# Substitutions in a minibinder against an ANTAR domain-containing protein

The target was an ANTAR domain-containing protein, with the sequence: MQMNAELQRLRALAAMMANAETTLDVARRTLRECSAALLRTGEATLAEVSEATGLNQGELLDLLSRNHPGREPVWNKPRPGGLS

The starting minibinder was: LQELAEELGELVEEVIETIDSLPPSEKRRGFRRGERKIRRAIRRVERRLEREPESAEEARRQIILLSIRFRLLLSLNSLNNSAAVFAFFNPNA

Modelled complex:
Amino acid sequence: MQMNAELQRLRALAAMMANAETTLDVARRTLRECSAALLRTGEATLAEVSEATGLNQGELLDLLSRNHPGREPVWNKPRPGGLS
Amino acid sequence: LQELAEELGELVEEVIETIDSLPPSEKRRGFRRGERKIRRAIRRVERRLEREPESAEEARRQIILLSIRFRLLLSLNSLNNSAAVFAFFNPNA
């Protein structure tokens, strides 16, 4: 397949646009995963994480409950301070 | 994990320096090799993240691992953008 210089420049611009979209996706994925991990430490509340991230509390609860389809959360251990 | 973060940061710096030192005729291949190295580092971190945490301490370690992965993903994206910029100005290379 022959490609001329103009088509190669357009391909490069499209790649730059795709890279910008990837940056947004990476940040969003990381924000969600870090939010869930912080909540699992028990060191921050849903309200605190929601205020810091802009994610609503329903979304945060959803992230905690859906690590993998069909899997239970790894946390089957009692909560600190009790036999729960 | 601090040692892992430092090791992987040095890997990214080495990738960048190697590519910067290449003549223009080898830059495209250099970018591809650099991308593969960074992707291998990302997979190494992701394999460690595959274990579900069983304690609050393990969850805290996951936050650190996620931070390392984030930096690597940003570095990869920056490298790919540099490759695209190079291709834009060197369409026949």
């Amino acid at each position: 397949m022959q490609m001329n210089a103009e088509l190669q420049r357009l391909r490069a611009l499209a790649a730059m646009m795709a890279n910008a979209e990837t940056t947004l996706d990476v940040a969003r994925r990381t924000l969600r995963e870090c939010s869930a991990a912080l909540l699992r430490t028990g060191e921050a509340t849903l309200a605190e994480v929601s205020e810091a991230t802009g994610l609503n509390q329903g979304e945060l609860l959803d992230l905690l409950s859906r690590n993998h389809p069909g899997r239970e959360p790894v946390w089957n251990k009692p909560r600190p301070g009790g036999l729960s | 994990l601090q040692e892992l973060a430092e090791e992987l940061g040095e890997l990214v710096e080495e990738v960048i320096e190697t590519i910067d030192s290449l003549p223009p005729s080898e830059k495209r291949r250099g970018f591809r090799r650099g991308e593969r190295k960074i992707r291998r580092a990302i997979r190494r971190v992701e394999r460690r993240l595959e274990r579900e945490p069983e304690s609050a301490e393990e969850a805290r370690r996951q936050i650190i691992l996620l931070s390392i992965r984030f930096r690597l993903l940003l570095s990869l994206n920056s490298l790919n953008n540099s490759a695209a910029v190079f291709a834009f100005f060197n369409p026949n290379a």

All structures and binding effects described here were predicted by computation, and none was measured in a laboratory.

## Round 1: L73D

Binder L73, in helix 3, rested against target V26. Grafting L73D onto the starting design improved its predicted grip, and the variant became the current lead.

Aspartate kept the V26 contact. Elsewhere, binder N81 gained a hydrogen bond to target N19, while binder F70 lost touch with target A27. Position 73 may be partly exposed to water, which would suit a polar side chain despite its hydrophobic neighbour.

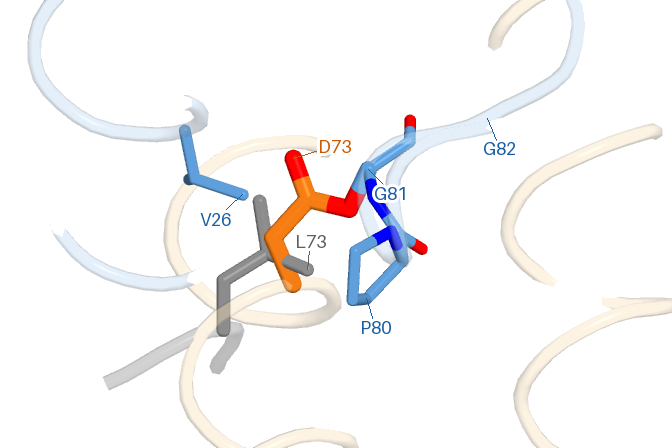
Binder L73D, with the old side chain in gray, the new one in orange, and target V26, P80, G81 and G82 in blue. Here and below, any dashes link polar atoms that lie close in one sampled model; some don't hold up in repeat predictions, and the text doesn't count them.

## Round 2: I42L and N77Y

Binder I42, in helix 2, had no lasting target contact, whereas binder N77 lay against target N19 and hydrogen-bonded to T23. Computed binding for the pair was far weaker, and the lead was kept.

The variant could not be placed reliably on the target. A bulky tyrosine may have been unable to reproduce asparagine's close hydrogen bond, but the two effects were not separated.

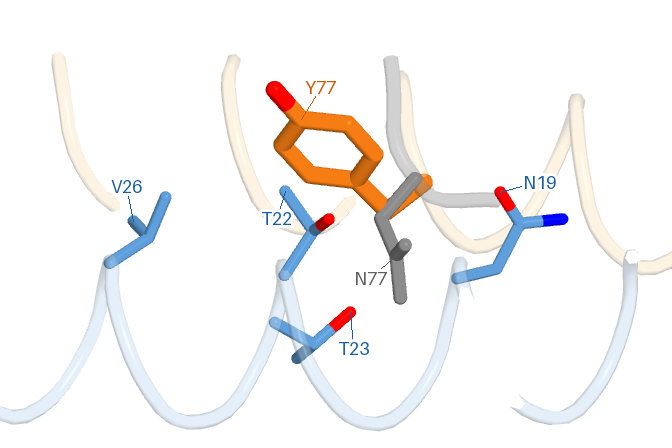
Binder N77Y with target N19, T22, T23 and V26.

## Round 3: F70Q

The ring of binder F70, in helix 3, lay over target V26 and T30. After F70Q, the binder showed a large loss in predicted affinity, so phenylalanine stayed.

Glutamine touched and hydrogen-bonded to target T30 but left V26. The binder shifted, gaining some contacts while its residues 56, 59 and 60 lost packing around target R40 and T41. A hydrogen bond was apparently poor compensation for a broad nonpolar surface.

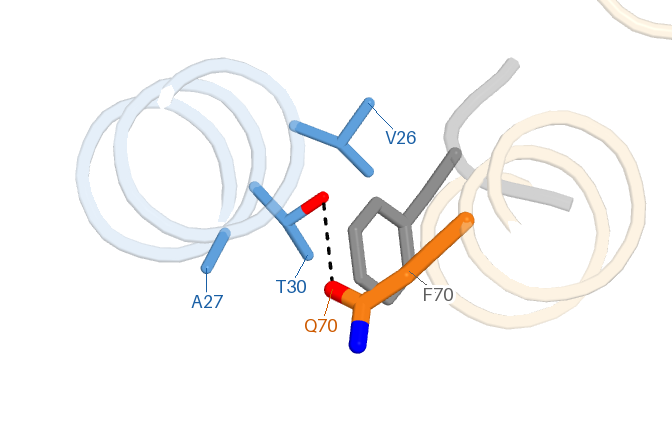
Binder F70Q with target V26, A27 and T30.

## Round 4: A59V and P91L

Binder A59, in helix 3, sat against target R40 and T41, and binder loop residue P91 met target A5, Q8 and R9. Together the substitutions sharply reduced predicted affinity, and neither was kept.

No dependable model of the complex emerged. Valine branches close to the backbone and suits helices less than alanine does, while replacing proline makes a loop more flexible. Either could have mattered.

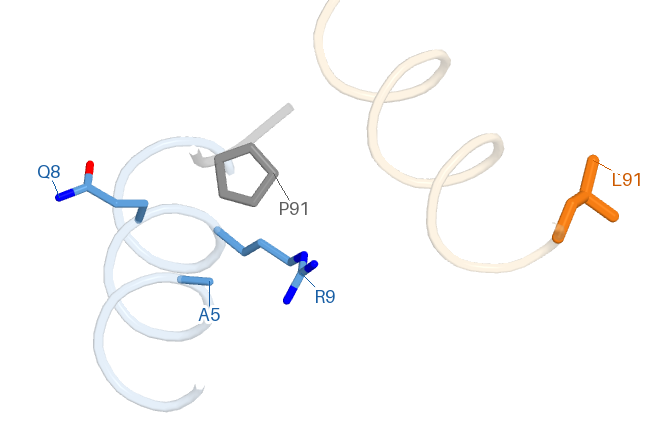
Binder P91L, with the variant laid onto the earlier design's pose beside target A5, Q8 and R9.

## Round 5: I42V and F70I

Binder I42 made no regular contact with the target, while binder F70 covered target V26 and T30. With both substitutions present, the binder's hold was predicted to loosen greatly, and the lead stood.

The binding arrangement was too uncertain to interpret. Taken with round 3, the result suggested that position 70 needed a flat ring as well as hydrophobicity, although I42V may have contributed.

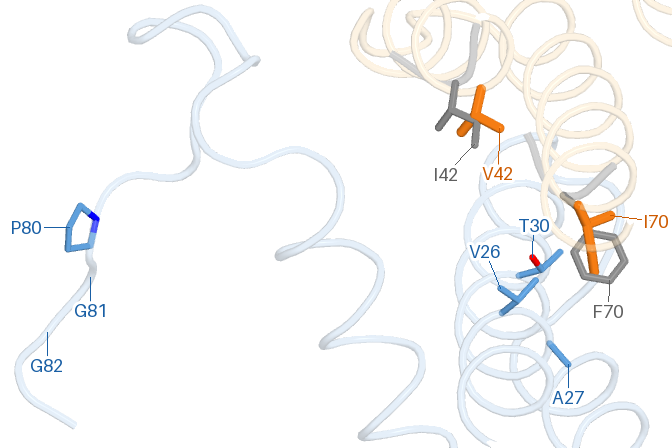
Binder F70I and I42V with target residues including V26, A27 and T30.

## Round 6: A59Q

The methyl group of binder A59 touched target R40 and T41. The predicted effect of A59Q was that binding got neither stronger nor weaker, so the lead retained alanine.

Glutamine touched only target R40, and binder R60 lost its packing against target T41 and E43. Position 59 seemed able to accommodate a longer, flexible side chain.

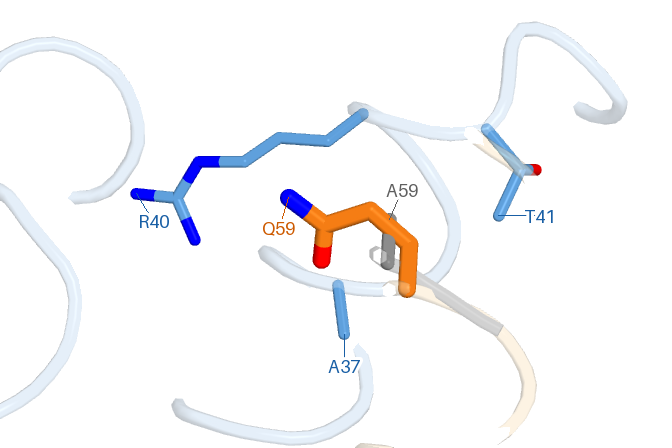
Binder A59Q with target A37, R40 and T41.

## Round 7: L66V

Binder L66, in helix 3, leaned on target E33 and C34. Grafting L66V onto the current lead left its modelled grip about the same, and the change was not adopted.

Valine reached both partners, although the binder shifted and its R60 stopped packing against target E43. A smaller hydrophobic group appeared sufficient here.

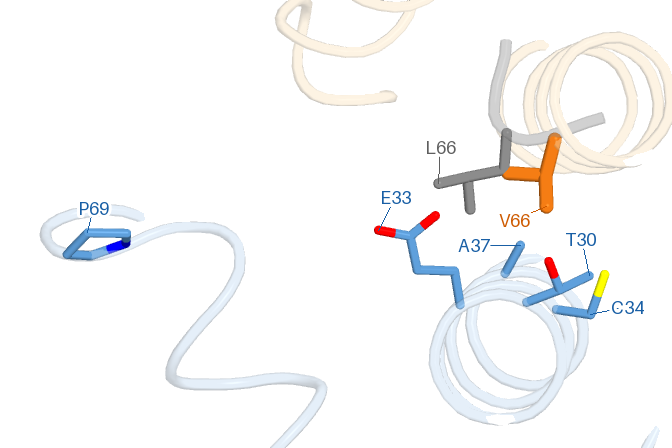
Binder L66V with target T30, E33, C34, A37 and P69.

## Round 8: L66Q and L76Y

Binder L66 contacted target E33 and C34, while L76, further along the same binder helix, had no consistent target partner. Computed binding for this combination was much weaker, and it was dropped.

The complex could not be modelled with confidence. Since valine had been tolerated, losing nonpolar character at position 66 was a plausible cause, but the tyrosine could not be ruled out.

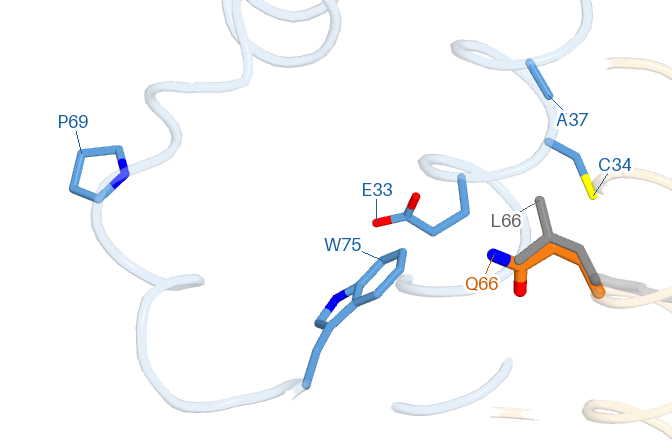
Binder L66Q with target E33, C34, A37, P69 and W75.

## Round 9: E46A

Binder E46 reached from helix 2 to form a salt bridge with target R29. After E46A, predicted affinity fell far below that of the current lead, which kept its glutamate.

Alanine made no stable target contact, and the hydrogen bond from binder N81 to target N19 also disappeared. Binder F70 and F88 gained packing against target A27 and M16, respectively, but this apparently could not make up for the lost charge pair.

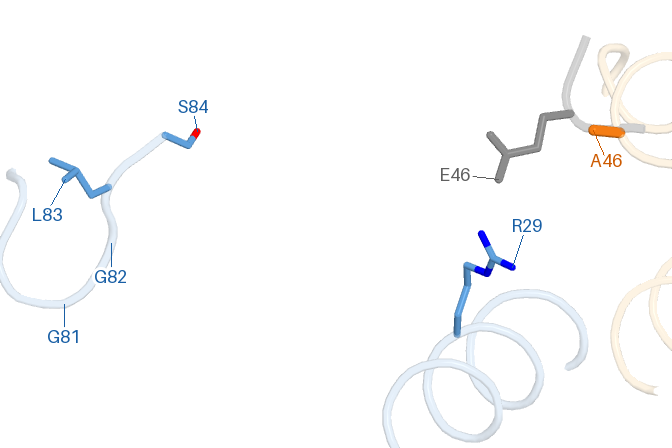
Binder E46A with target R29 and G81 through S84.

## Round 10: E46D and I63F

Binder E46 paired with target R29, and binder I63, in helix 3, nestled against target A37 and L38. The two substitutions reduced predicted affinity and were set aside.

Aspartate, one carbon shorter than glutamate, no longer engaged target R29, and binder R69 lost its salt bridge to target E33. Phenylalanine kept the isoleucine's partners and added target C34. Reach probably mattered alongside charge at position 46, while the ring's own effect remained unknown.

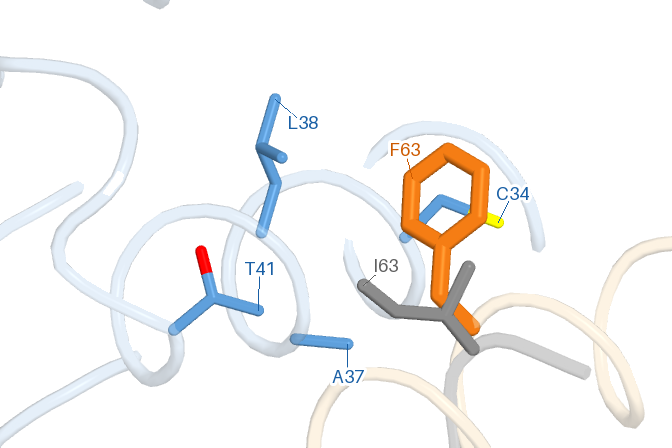
Binder I63F with target C34, A37, L38 and T41.

## Round 11: D73Q

Binder D73, introduced in round 1, lay against target V26. With D73Q present, the binder's hold was predicted to stay about level, and aspartate remained.

Glutamine preserved that contact, and binder F70 regained target A27. Because a neutral amide did about as well as an acid, the earlier gain over leucine probably reflected polarity more than negative charge.

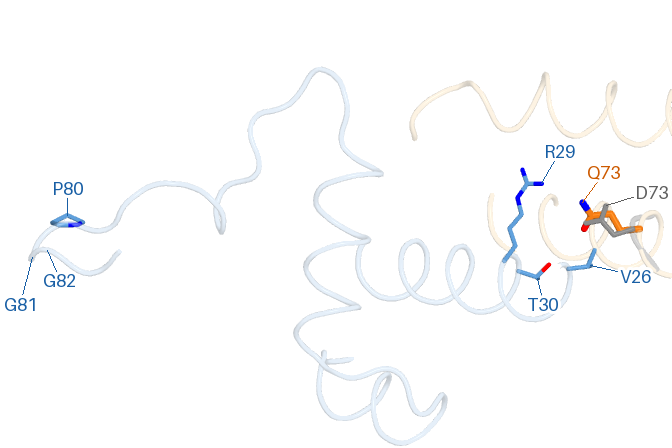
Binder D73Q with target residues including V26, R29 and T30.

## Round 12: R60K and I63K

Binder R60, in helix 3, lay along target T41 and E43 and formed a salt bridge with the latter. Binder I63 covered target A37 and L38. The expected effect of the two lysines was that binding got far weaker, so the lead was unchanged.

The binder moved, its K60 disengaged, and its K63 took over the bridge to target E43. Binder D73 gained a bridge to target R29, but packing around target R40 and T41 was lost. New charge pairs seemingly could not replace the original fit, though neither lysine was tested alone.

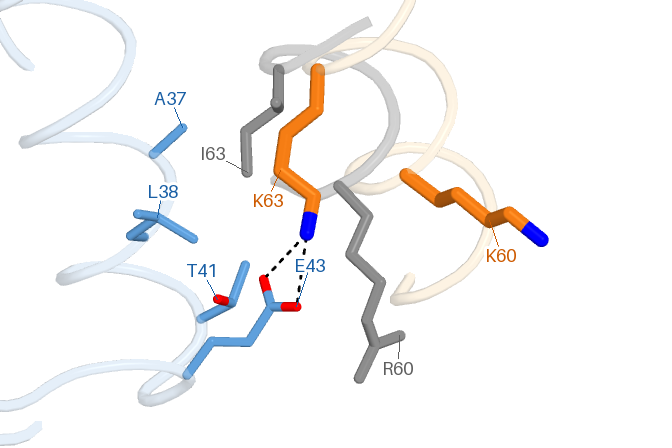
Binder I63K and R60K with target A37, L38, T41 and E43.

## Round 13: F89E

Binder F89, near the end of helix 3, had no persistent contact with the target. Grafting F89E onto the current lead improved its predicted grip, and the substitution was carried forward with L73D.

Glutamate found no regular partner either, so contacts did not explain the gain. Replacing a possibly exposed hydrophobic ring may have helped the binder itself.

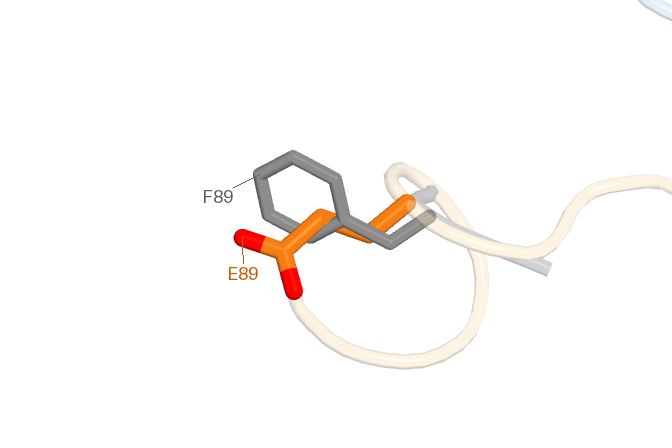
Binder F89E, with no target residue close enough to be drawn.

## Round 14: E54R

Binder E54, in the loop before helix 3, did not steadily engage the target. Computed binding for E54R was far weaker, and glutamate was retained.

Arginine also stayed out of the interface, leaving the loss unexplained by contacts. Reversing the charge might have disturbed the loop, which joins two arginine-bearing helices.

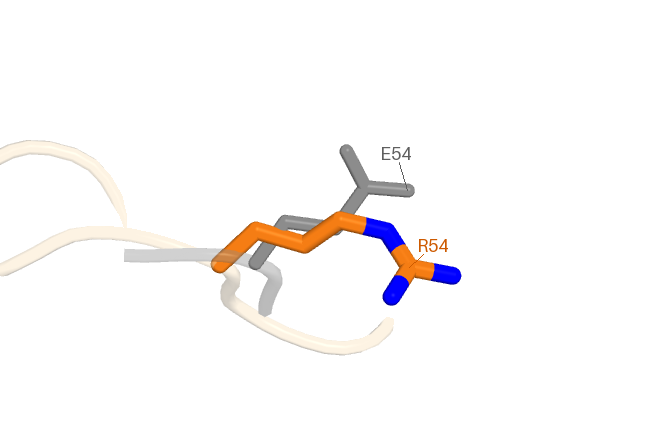
Binder E54R, with the old binder laid onto the new pose and no target residue near enough to draw.

## Round 15: A59V and D73Q

Binder A59 met target R40 and T41, and binder D73 met target V26. After both substitutions, the binder showed a large loss in predicted affinity, and the lead stood.

Valine touched target A37 and T41, while glutamine stayed on V26. Binder R60 left target T41, and target R29 lost both its bridge to binder E46 and its packing with binder R69. D73Q alone had been neutral on the previous lead, so suspicion fell on valine. Given the tolerance for glutamine at position 59, branching seemed a likelier problem than size.

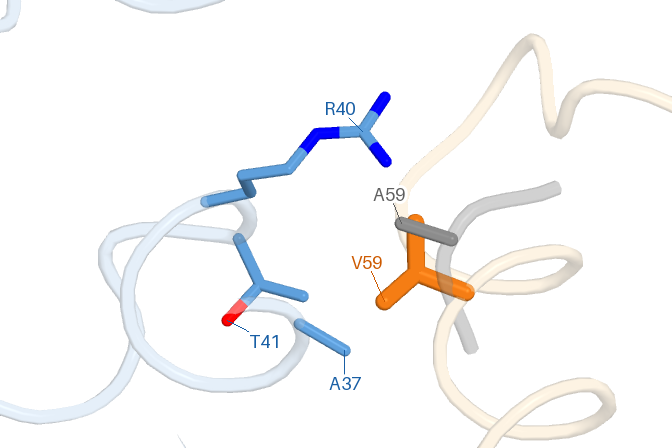
Binder A59V with target A37, R40 and T41.

## Round 16: R69Q

Binder R69, in helix 3, formed a salt bridge with target E33 while lying against the like-charged target R29. The R69Q substitution greatly reduced predicted affinity and was discarded.

Glutamine only grazed target E33, and the bridge from binder E46 to target R29 vanished too. The arginine probably supported a network of charge pairs whose value outweighed the nearby repulsion.

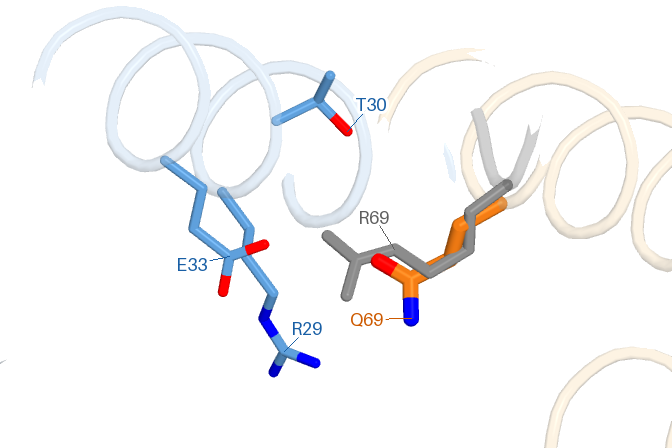
Binder R69Q with target R29, T30 and E33.

## Round 17: A59Q and S67Q

Binder A59 rested on target R40 and T41, while binder S67, also in helix 3, had no sustained target contact. The predicted effect of the pair was that binding got stronger, and both entered the current lead.

Binder Q59 touched only target R40, binder Q67 found no steady partner, and binder R60 lost its packing against target T41. These contacts did not account for the gain. A59Q alone had been neutral on an earlier lead, which pointed to S67Q or the combination, perhaps because glutamine favors a helix more than serine does.

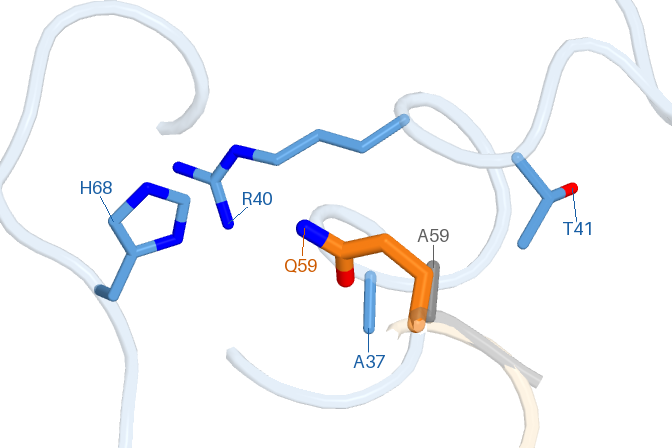
Binder A59Q with target A37, R40, T41 and H68.

## The resulting design and the target's preferences

The best design overall carried A59Q, S67Q, L73D and F89E: LQELAEELGELVEEVIETIDSLPPSEKRRGFRRGERKIRRAIRRVERRLEREPESAEEQRRQIILLQIRFRLDLSLNSLNNSAAVFAFENPNA

It was predicted to bind far better than the starting design, and its interface was modelled with confidence.

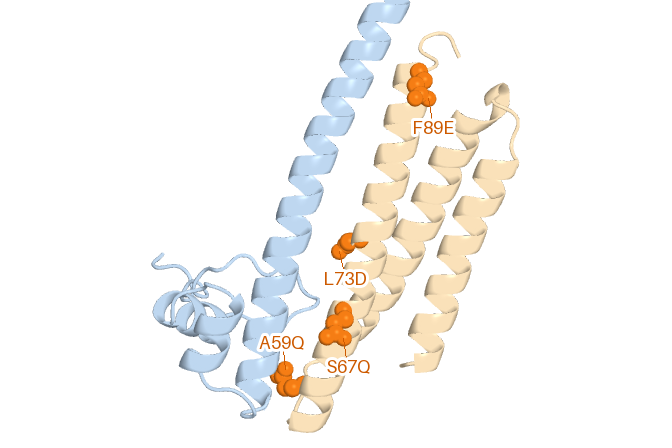
The whole final complex, with the target in pale blue, the binder in pale orange and the side chains that differ from the start as orange spheres.

The predictions favored a nonpolar stripe along binder helix 3: phenylalanine at 70 over target V26, A27 and T30, leucine or valine at 66 against target E33 and C34, and a hydrophobic residue at 63 against target A37 and L38. Around it they favored long charged side chains, with binder E46, R69 and R60 bridging to target R29, E33 and E43, respectively.

Further along, binder N77 hydrogen-bonded to target T23, and binder N80 and N81 to target N19. Binder A84, V85, F88 and P91 covered the target's helical face from A5 to M16, while binder E52 met target H68 at the opposite end. None of these was varied alone, so their requirements remained less certain.

The predictions also favored aspartate or glutamine at binder position 73, alanine or glutamine at 59 and, outside the contact surface, glutamate at 54 and 89, with glutamine at 67 alongside Q59. They argued against removing the ring at 70, neutralizing 46 or 69, and reversing the charge at 54. On the weaker evidence of paired substitutions, they also disfavored a shorter acid at 46, valine at 59, lysines at 60 and 63, a polar residue at 66 and a bulky ring at 77.